The target is pullulanase, or possibly one domain of it: MNRKLTTLALASVMAITAGCATTGGERDYSKSLYLRGQFAWWDALPEYKVKKVDNGLYRTEVELKADGQPYEFKFGDANWTSGTNCGYLSEEDKDVQLNKPVKANCSAVFENFRFTPPETGTYGFYFDVRGETPEIYIDEAN

The starting design is a 66-residue minibinder: QESEEARKRRYAKEIEKMAIEAAEKGGISKKDARDILNIVKNPKGLDLSELEAIYNKLSVILRKLQ

Here is the predicted structure of the unmutated complex.
């Protein structure tokens, strides 16, 4: 039993490794990453944990009231671990507009993104690591 | 390009202003404001992440008082 199953398991691992140089290289952010911000007292709340919606693309939703003020936010794990403390990369990425990706720095300290919702409603927040630089993106959730 | 020490001083000054405003508007007690001011008065014992945590919590309080 063990020798044949071990050989099959090794072959499966070898095939995965040989067929994809990045297999297991990227983190599965759905395990540990949250949308964190003023709407949640900056807490890592279960309802704002990101969900995987494609390979390298994660999403969560939040209802925001349009009161004319920006909401500050980041993507981060529960402990703000470097590598998963993701704020804006540069000043032009700070103020996020609907449907316009901006760049993130996942070793940020401060560098909070800002979003002013144009209407009260539910918004989808995306964390995108498909490219070389992480990006974030906001759309309206119908 | 701002040095880390300059960043700490800038954020410490901002937190000071926020704590005073929050206390004036009744969002935190005067004791809590004084405790925050004492913590950030000498920021060399804090790292940027500790300043960030204080800033972020105060920013929620001030946002709710608008």
């Amino acid at each position: 039993m063990n020798r044949k199953l071990t050989t099959l398991a090794l072959a499966s691992v070898m095939a995965i490794t040989a067929g994809c140089a990045t297999t297991g290289g990227e983190r599965d952010y759905s395990k540990s990453l949250y949308l964190r911000g003023q709407f949640a007292w900056w807490d890592a709340l279960p309802e704002y944990k990101v969900k995987k919606v494609d390979n390298g693309l994660y999403r969560t939703e939040v209802e925001l009231k349009a009161d004319g003020q920006p909401y500050e936010f980041k993507f981060g794990d529960a402990n703000w671990t470097s590598g998963t403390n993701c704020g804006y990369l540069s000043e032009e990425d700070k103020d996020v507009q609907l449907n316009k990706p901006v760049k993130a720095n996942c070793s940020a300290v401060f560098e909070n993104f800002r979003f002013t919702p144009p209407e009260t409603g539910t918004y989808g927040f995306y964390f995108d690591v498909r490219g070389e630089t992480p990006e974030i993106y906001i759309d309206e959730a119908n | 390009q701002e040095s880390e020490e300059a960043r700490k001083r800038r954020y410490a000054k901002e937190i000071e202003k926020m704590a005073i405003e929050a206390a004036e508007k009744g969002g935190i007690s005067k004791k809590d404001a004084r405790d925050i001011l004492n913590i950030v008065k000498n920021p060399k014992g804090l790292d940027l992440s500790e300043l960030e945590a204080i800033y972020n919590k105060l920013s929620v309080i001030l946002r709710k008082l608008q």

The site is built from target loops and strands, and the binder meets it mainly with helix 3. The early part of that helix, helped by helix 1, surrounds the target loop carrying Val109, Phe110 and Glu111. Its middle lies against target Trp41 and Trp42, and its far end reaches target Gln38 and the stretch from Asp67 to Tyr71. All structures and effects described here come from computation, not from experiment.

Each variant is made from, and compared with, the best design so far, called the baseline. Substitutions always refer to the binder.

## Variant 1: positions 14 and 51

Together, p.Glu14Ile and p.Leu51Glu are predicted to strengthen binding. Binder position 14, in helix 1, has no lasting contact with the target as either residue. Position 51, in helix 3, rests against target Phe110 before and after the change. The contacts therefore do not explain the gain, and neither substitution can take the credit alone. Both enter the baseline.

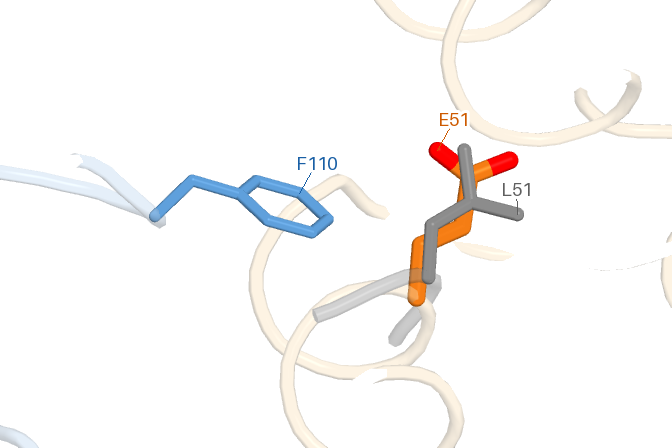
The p.Leu51Glu substitution beside target Phe110, with the old side chain gray, the new one orange and the target blue. These views use one predicted model apiece and draw its polar contacts as dashes; the description keeps to bonds found in a majority of the models.

## Variant 2: positions 7 and 11

The pair p.Arg7Lys and p.Tyr11Glu gives a far worse predicted binder. In helix 1, Arg7 hydrogen-bonds to the backbone of target Val109 and forms a salt bridge with target Glu111, while Tyr11 leans on target Phe110. Neither replacement keeps a steady hold, and the binder shifts. Losing this attachment to the loop probably explains the drop. The baseline stands.

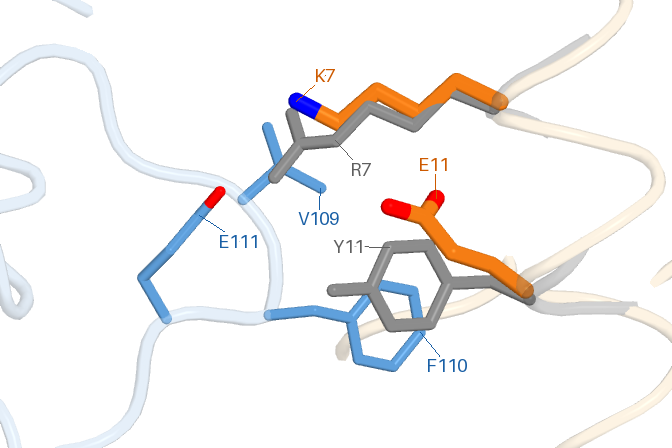
Substitutions p.Arg7Lys and p.Tyr11Glu near target Val109, Phe110 and Glu111, with the old binder overlaid on the new pose.

## Variant 3: positions 7 and 51

Combining p.Arg7Lys with p.Glu51Leu seems to matter little for predicted binding. Binder Lys7 reproduces arginine's bonds to target Val109 and Glu111 and also touches target Phe110, which the restored Leu51 contacts as glutamate did. Lysine can apparently supply the positive charge and hydrogen-bond donor here, so it is unlikely to explain variant 2 by itself. Neither change is kept.

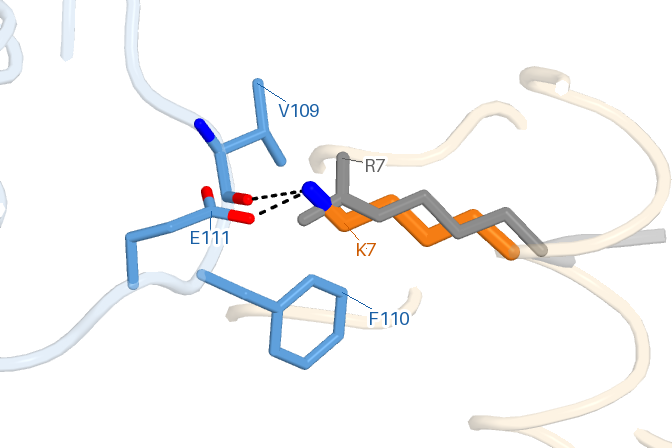
Substitution p.Arg7Lys beside target Val109, Phe110 and Glu111, with the old binder overlaid on the new pose.

## Variant 4: positions 11 and 49

In the calculations, p.Tyr11Glu with p.Ser49Gln strengthens binding. Binder Glu11 stays against target Phe110 this time. In helix 3, Ser49 only grazes target Val109, whereas the longer Gln49 reaches target Ile16 and hydrogen-bonds to the backbone of target Trp80. That reach is a plausible source of the gain, although it is not tested alone. Both substitutions join the baseline.

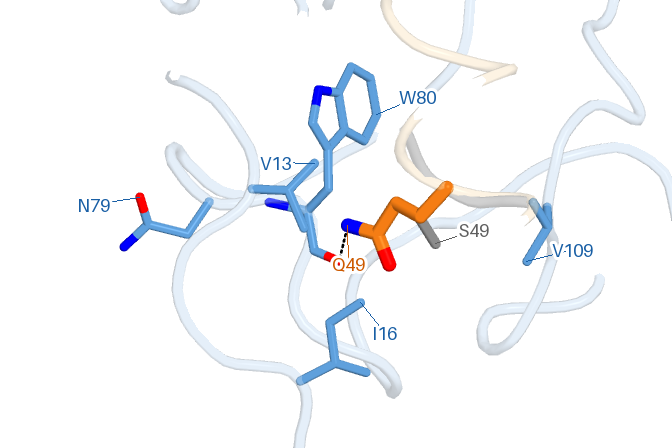
Substitution p.Ser49Gln among target Ile16, Asn79, Trp80 and Val109, with the old binder overlaid on the new pose.

## Variant 5: positions 7, 37, 51 and 53

The set p.Arg7Lys, p.Leu37Ile, p.Glu51Leu and p.Ala53Ile yields a better predicted binder. Binder Lys7 and Leu51 behave as in variant 3, and position 37, in helix 2, has no steady target contact either way. Binder Ala53 merely brushes target Ser12, but Ile53 lays a larger nonpolar side chain against target Trp80. Elsewhere, binder Leu48 gains contact with target Phe110, and the backbone of binder Arg63 bonds to target Gln69.

Since the changes at 7 and 51 were neutral together earlier, Ile53 is an attractive explanation, though Ile37 cannot be excluded. All four are carried forward.

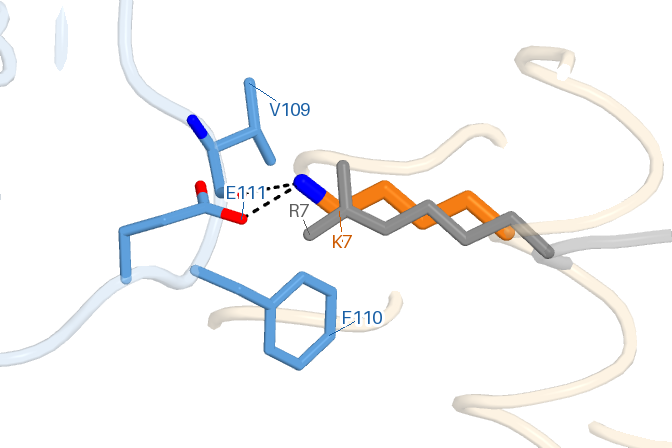
Substitution p.Arg7Lys next to target Val109, Phe110 and Glu111.

## Variant 6: positions 48 and 64

Introducing p.Leu48Glu and p.Lys64Phe seems to hurt modelled binding badly. Binder Leu48 covers target Val109 and Phe110, but Glu48 retains only Val109. At the other end of helix 3, Lys64 lies against target Trp41, and Phe64 fails to take its place. The binder moves, and its Lys7 releases the target loop. Charge may suit the nonpolar patch poorly, but either substitution could be responsible. Both are discarded.

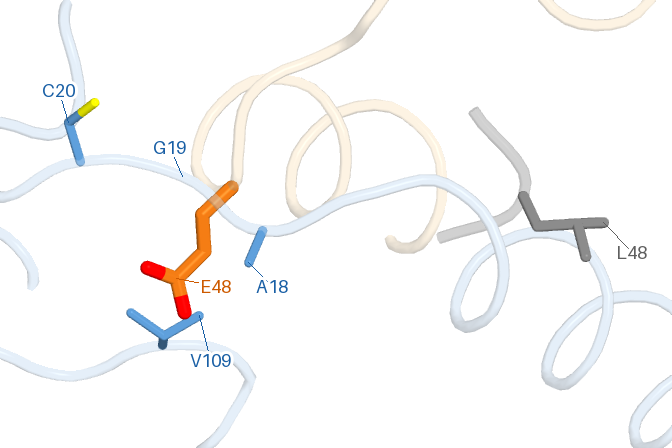
Substitution p.Leu48Glu near target Ala18, Gly19, Cys20 and Val109, with the old binder overlaid on the new pose.

## Variant 7: positions 7 and 11

Together, p.Lys7Thr and p.Glu11Leu are predicted to weaken binding greatly. Binder Thr7 loses lysine's hold on target Val109, Phe110 and Glu111, presumably because it is short and uncharged. Binder Leu11 still meets target Phe110, but Leu48 and Leu51 in helix 3 no longer do. This suggests that helix 1 helps seat the loop against helix 3. The baseline is retained.

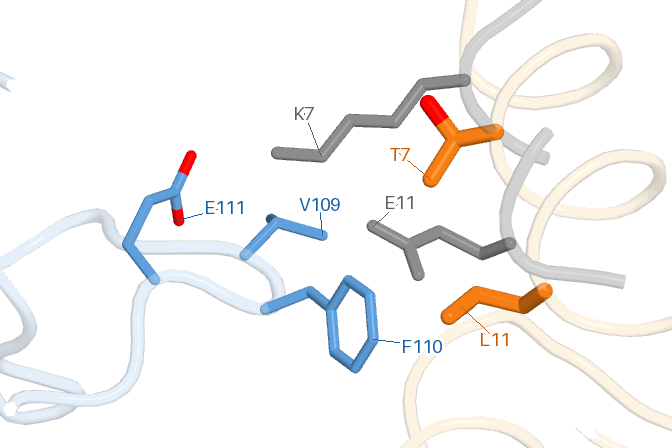
Substitutions p.Lys7Thr and p.Glu11Leu beside target Val109, Phe110 and Glu111.

## Variant 8: positions 57 and 63

The pair p.Lys57Ala and p.Arg63Glu makes a far worse binder in the model. In the baseline, Lys57 bonds to the backbone of target Trp41 and pairs with target Asp43. Binder Arg63 nestles against target Gln38, Gln69 and Tyr71, pairs with Asp67, and bonds to the backbone of Gln69 and Pro70.

The variant cannot be placed reliably on the target, so its contacts are unknown. Removing positive partners from target aspartates, and offering one a negative charge instead, is a likely cause. Neither change is kept.

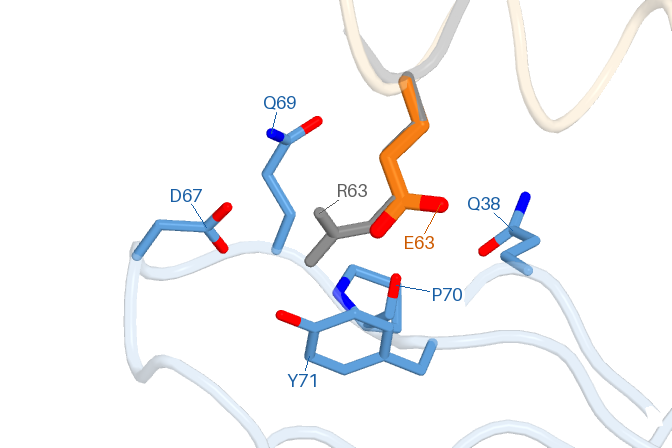
Substitution p.Arg63Glu near target Gln38, Asp67, Gln69 and Tyr71, with the variant overlaid on the earlier pose.

## Variant 9: positions 48 and 52

Combining p.Leu48Tyr with p.Glu52Tyr appears to hurt predicted binding. Binder Tyr48 keeps leucine's contacts with target Val109 and Phe110. Binder Glu52 forms a salt bridge with target Lys74 and hydrogen-bonds to target Asn85 and the Phe110 backbone. Tyr52 trades these for hydrogen bonds to target Lys74 and Asn112 and broader packing that includes Trp80. Meanwhile the binder shifts and its Lys7 disengages. The extra packing apparently cannot repay those losses, and the baseline stands.

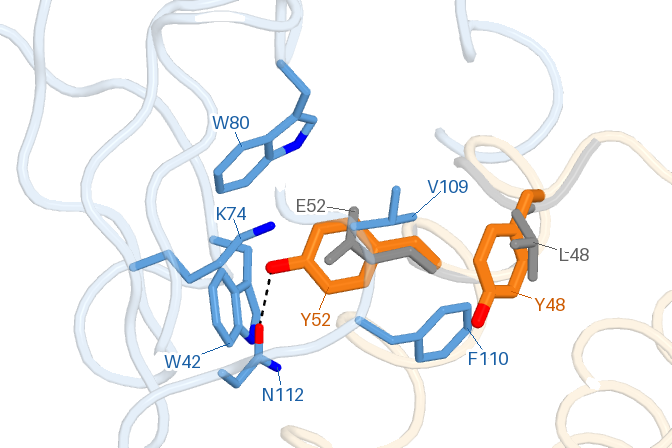
Substitutions p.Leu48Tyr and p.Glu52Tyr among target Lys74, Trp80, Phe110 and Asn112, with the old binder overlaid on the new pose.

## Variant 10: positions 56 and 63

In the calculations, p.Asn56Ile with p.Arg63Tyr weakens binding severely. Binder Asn56, midway along helix 3, sits against target Trp42 and hydrogen-bonds to it and to target Asn112. No trustworthy arrangement emerges for the variant, so we can only reason from chemistry. An isoleucine side chain cannot hydrogen-bond, and tyrosine cannot replace arginine's charge opposite target Asp67. Both substitutions are dropped.

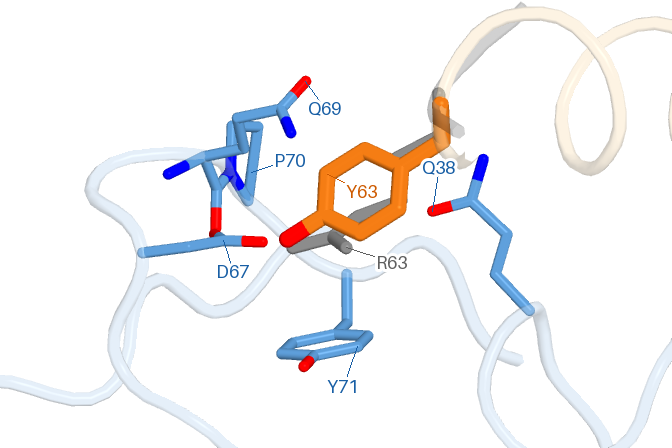
Substitution p.Arg63Tyr near target Gln38, Asp67, Gln69 and Tyr71, with the variant overlaid on the earlier pose.

## Variant 11: positions 49 and 51

The pair p.Gln49Arg and p.Leu51Phe gives a worse predicted binder. In this baseline, Gln49 touches target Trp80 and bonds to the backbone of target Asn79 and Trp80. Arg49 keeps the Trp80 interactions and adds target Ile16, but loses Asn79. Binder Phe51 contacts target Phe110 as leucine did. The binder also shifts, breaking the bond from its Arg63 backbone to target Gln69, perhaps because the larger side chains fit less well. The baseline is unchanged.

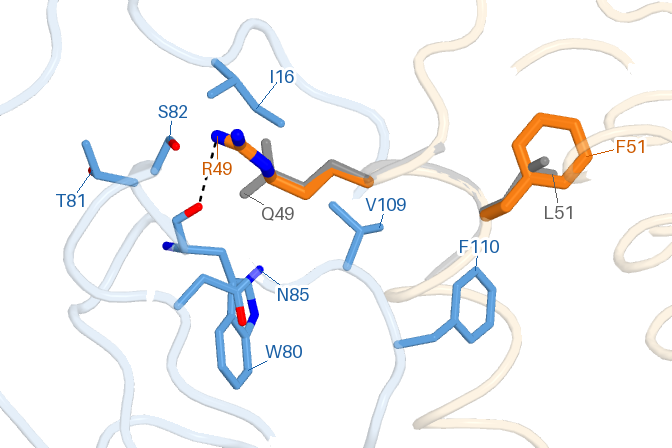
Substitutions p.Gln49Arg and p.Leu51Phe near target Ile16, Trp80 and Phe110, with the old binder overlaid on the new pose.

## Variant 12: positions 48 and 60

Introducing p.Leu48His and p.Val60Leu seems very damaging to modelled binding. Binder His48 keeps target Val109 but loses Phe110, while binder Leu60 touches target Gln38 and Trp41 as valine did. Binder Ile14 and Ile15 now meet target Phe110, and binder Arg63 bonds to target Gln38, yet binder Lys7 lets go of the loop. Every replacement tried for Leu48 coincides with that release, which hints at a link without isolating it. Neither change is kept.

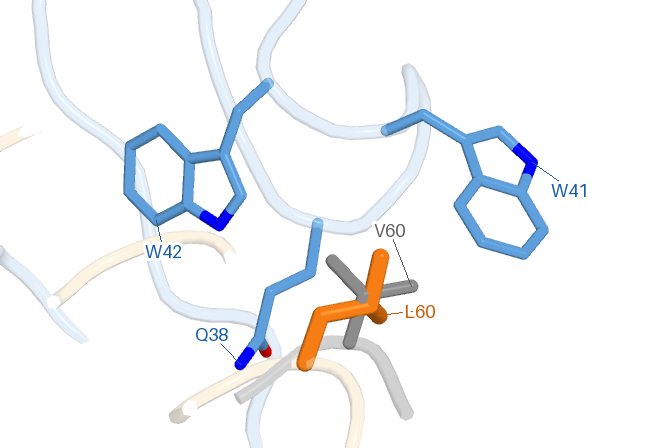
Substitution p.Val60Leu beside target Gln38, Trp41 and Trp42.

## Variant 13: positions 11 and 52

Together, p.Glu11Met and p.Glu52Tyr are predicted to weaken binding. Binder Met11 preserves contact with target Phe110. Tyr52 behaves as in variant 9, packing more widely while giving up the salt bridge to target Lys74, and binder Lys7 again detaches. The repetition with a different partner substitution casts suspicion on the bulky, neutral tyrosine. The baseline stands.

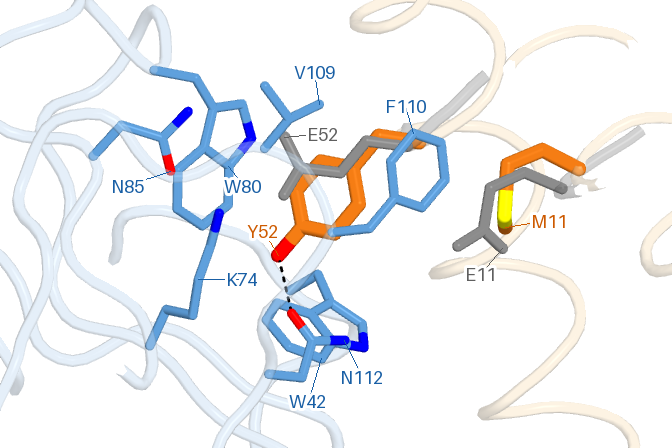
Substitutions p.Glu11Met and p.Glu52Tyr among target Lys74, Trp80, Phe110 and Asn112.

## Variant 14: positions 49 and 51

The pair p.Gln49Lys and p.Leu51Ile makes a worse binder in the model. Binder Lys49 still bonds to the backbone of target Trp80, but rests on target Val109 instead and loses target Asn79. Binder Ile51 stays against target Phe110, while the neighboring binder Glu52 loses its bond to target Asn85. As in variant 11, glutamine's amide may suit this backbone better than a long, positive side chain, although position 51 changes both times. Both substitutions are discarded.

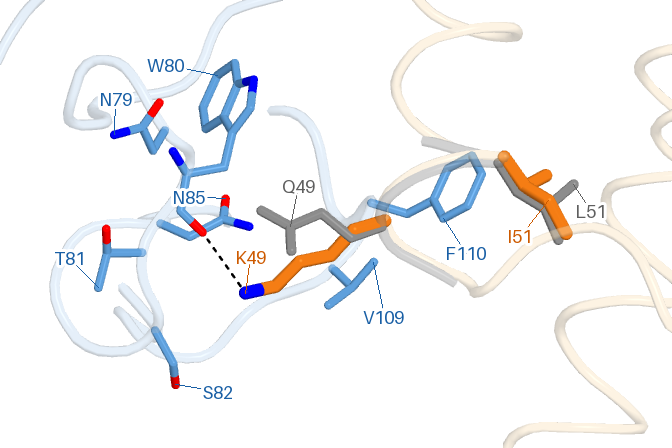
Substitutions p.Gln49Lys and p.Leu51Ile near target Asn79, Trp80, Asn85, Val109 and Phe110.

## Variant 15: positions 52 and 56

Combining p.Glu52Gln with p.Asn56Ile appears to hurt predicted binding greatly. Binder Gln52 keeps its contacts with target Val109 and Phe110, but loses target Asn85 and offers target Lys74 only a hydrogen bond. Binder Ile56 retains target Trp42 and gains Trp80, at the cost of the bond to Asn112. Elsewhere, binder Ser59 gains a bond to target Trp42, and binder Gln49 loses target Asn79. Similar size seems a poor substitute for charge and hydrogen bonding here. The baseline is retained.

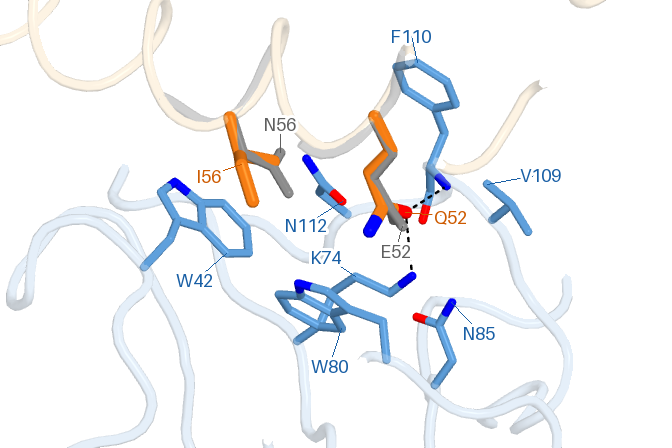
Substitutions p.Glu52Gln and p.Asn56Ile among target Trp42, Lys74, Trp80, Asn85 and Asn112.

## Variant 16: positions 59 and 63

In the calculations, p.Ser59Thr with p.Arg63Asn weakens binding sharply. Binder Ser59 hydrogen-bonds to target Gln38, whereas Thr59 rests against it and bonds to target Trp42. Binder Asn63 only skims target Gln38 and Gln69, giving up arginine's salt bridge and hydrogen bonds. That loss is the likelier cause, since every variant replacing Arg63 fares far worse, though none changes it alone. Neither substitution is kept.

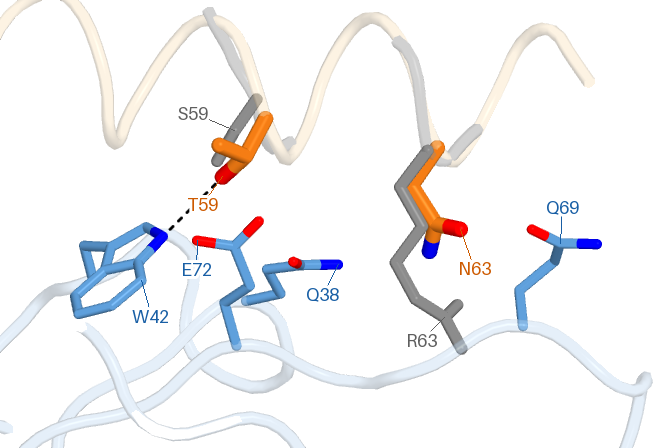
Substitutions p.Ser59Thr and p.Arg63Asn near target Gln38, Trp42, Gln69 and Glu72, with the old binder overlaid on the new pose.

## The resulting design

The best design overall is variant 5: QESEEAKKRREAKIIEKMAIEAAEKGGISKKDARDIINIVKNPKGLDLQELEIIYNKLSVILRKLQ

It carries p.Arg7Lys, p.Tyr11Glu, p.Glu14Ile, p.Leu37Ile, p.Ser49Gln and p.Ala53Ile, with position 51 back at leucine. It is predicted to bind far better than the starting design, and its interface is modelled with confidence.

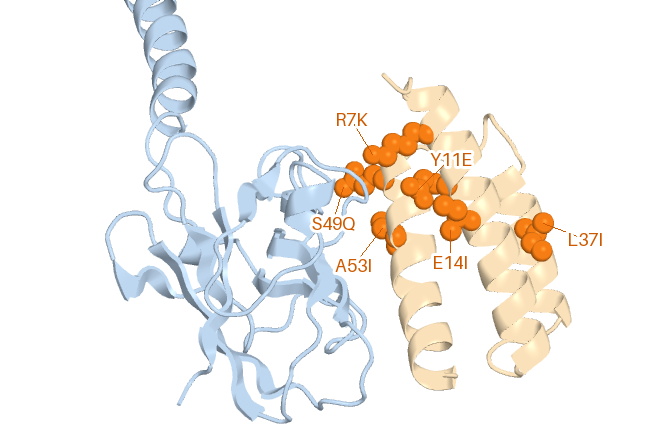
The final complex, with the target pale blue, the binder pale orange and side chains that differ from the start as orange spheres.

## What this target wants

At the target's Val109 to Glu111 loop, the predictions favor lysine or arginine at binder position 7, with Leu48, Leu51 and Tyr55 gathered around target Phe110. Binder positions 11 and 51 seem more tolerant, as several side chains preserve that contact. Near target Trp80, they favor a backbone-bonding glutamine at binder position 49 and a nonpolar isoleucine at 53.

Along helix 3, they favor matched charges and hydrogen bonds: Glu52 for target Lys74, Asn56 for target Asn112, Lys57 for target Asp43, Ser59 for target Gln38, and Arg63 for target Asp67 and the nearby backbone. Binder Val60, Ile61 and Lys64 supply aliphatic surface for target Trp41.

Because substitutions come in groups, the warnings are inferences. The predictions argue against shortening or neutralizing binder positions 7 and 63, removing the charge at 52, making 56 nonpolar, placing a positive residue at 49, or exchanging Leu48 for a polar or aromatic one. They favor added packing where it leaves the existing salt bridges and hydrogen bonds intact.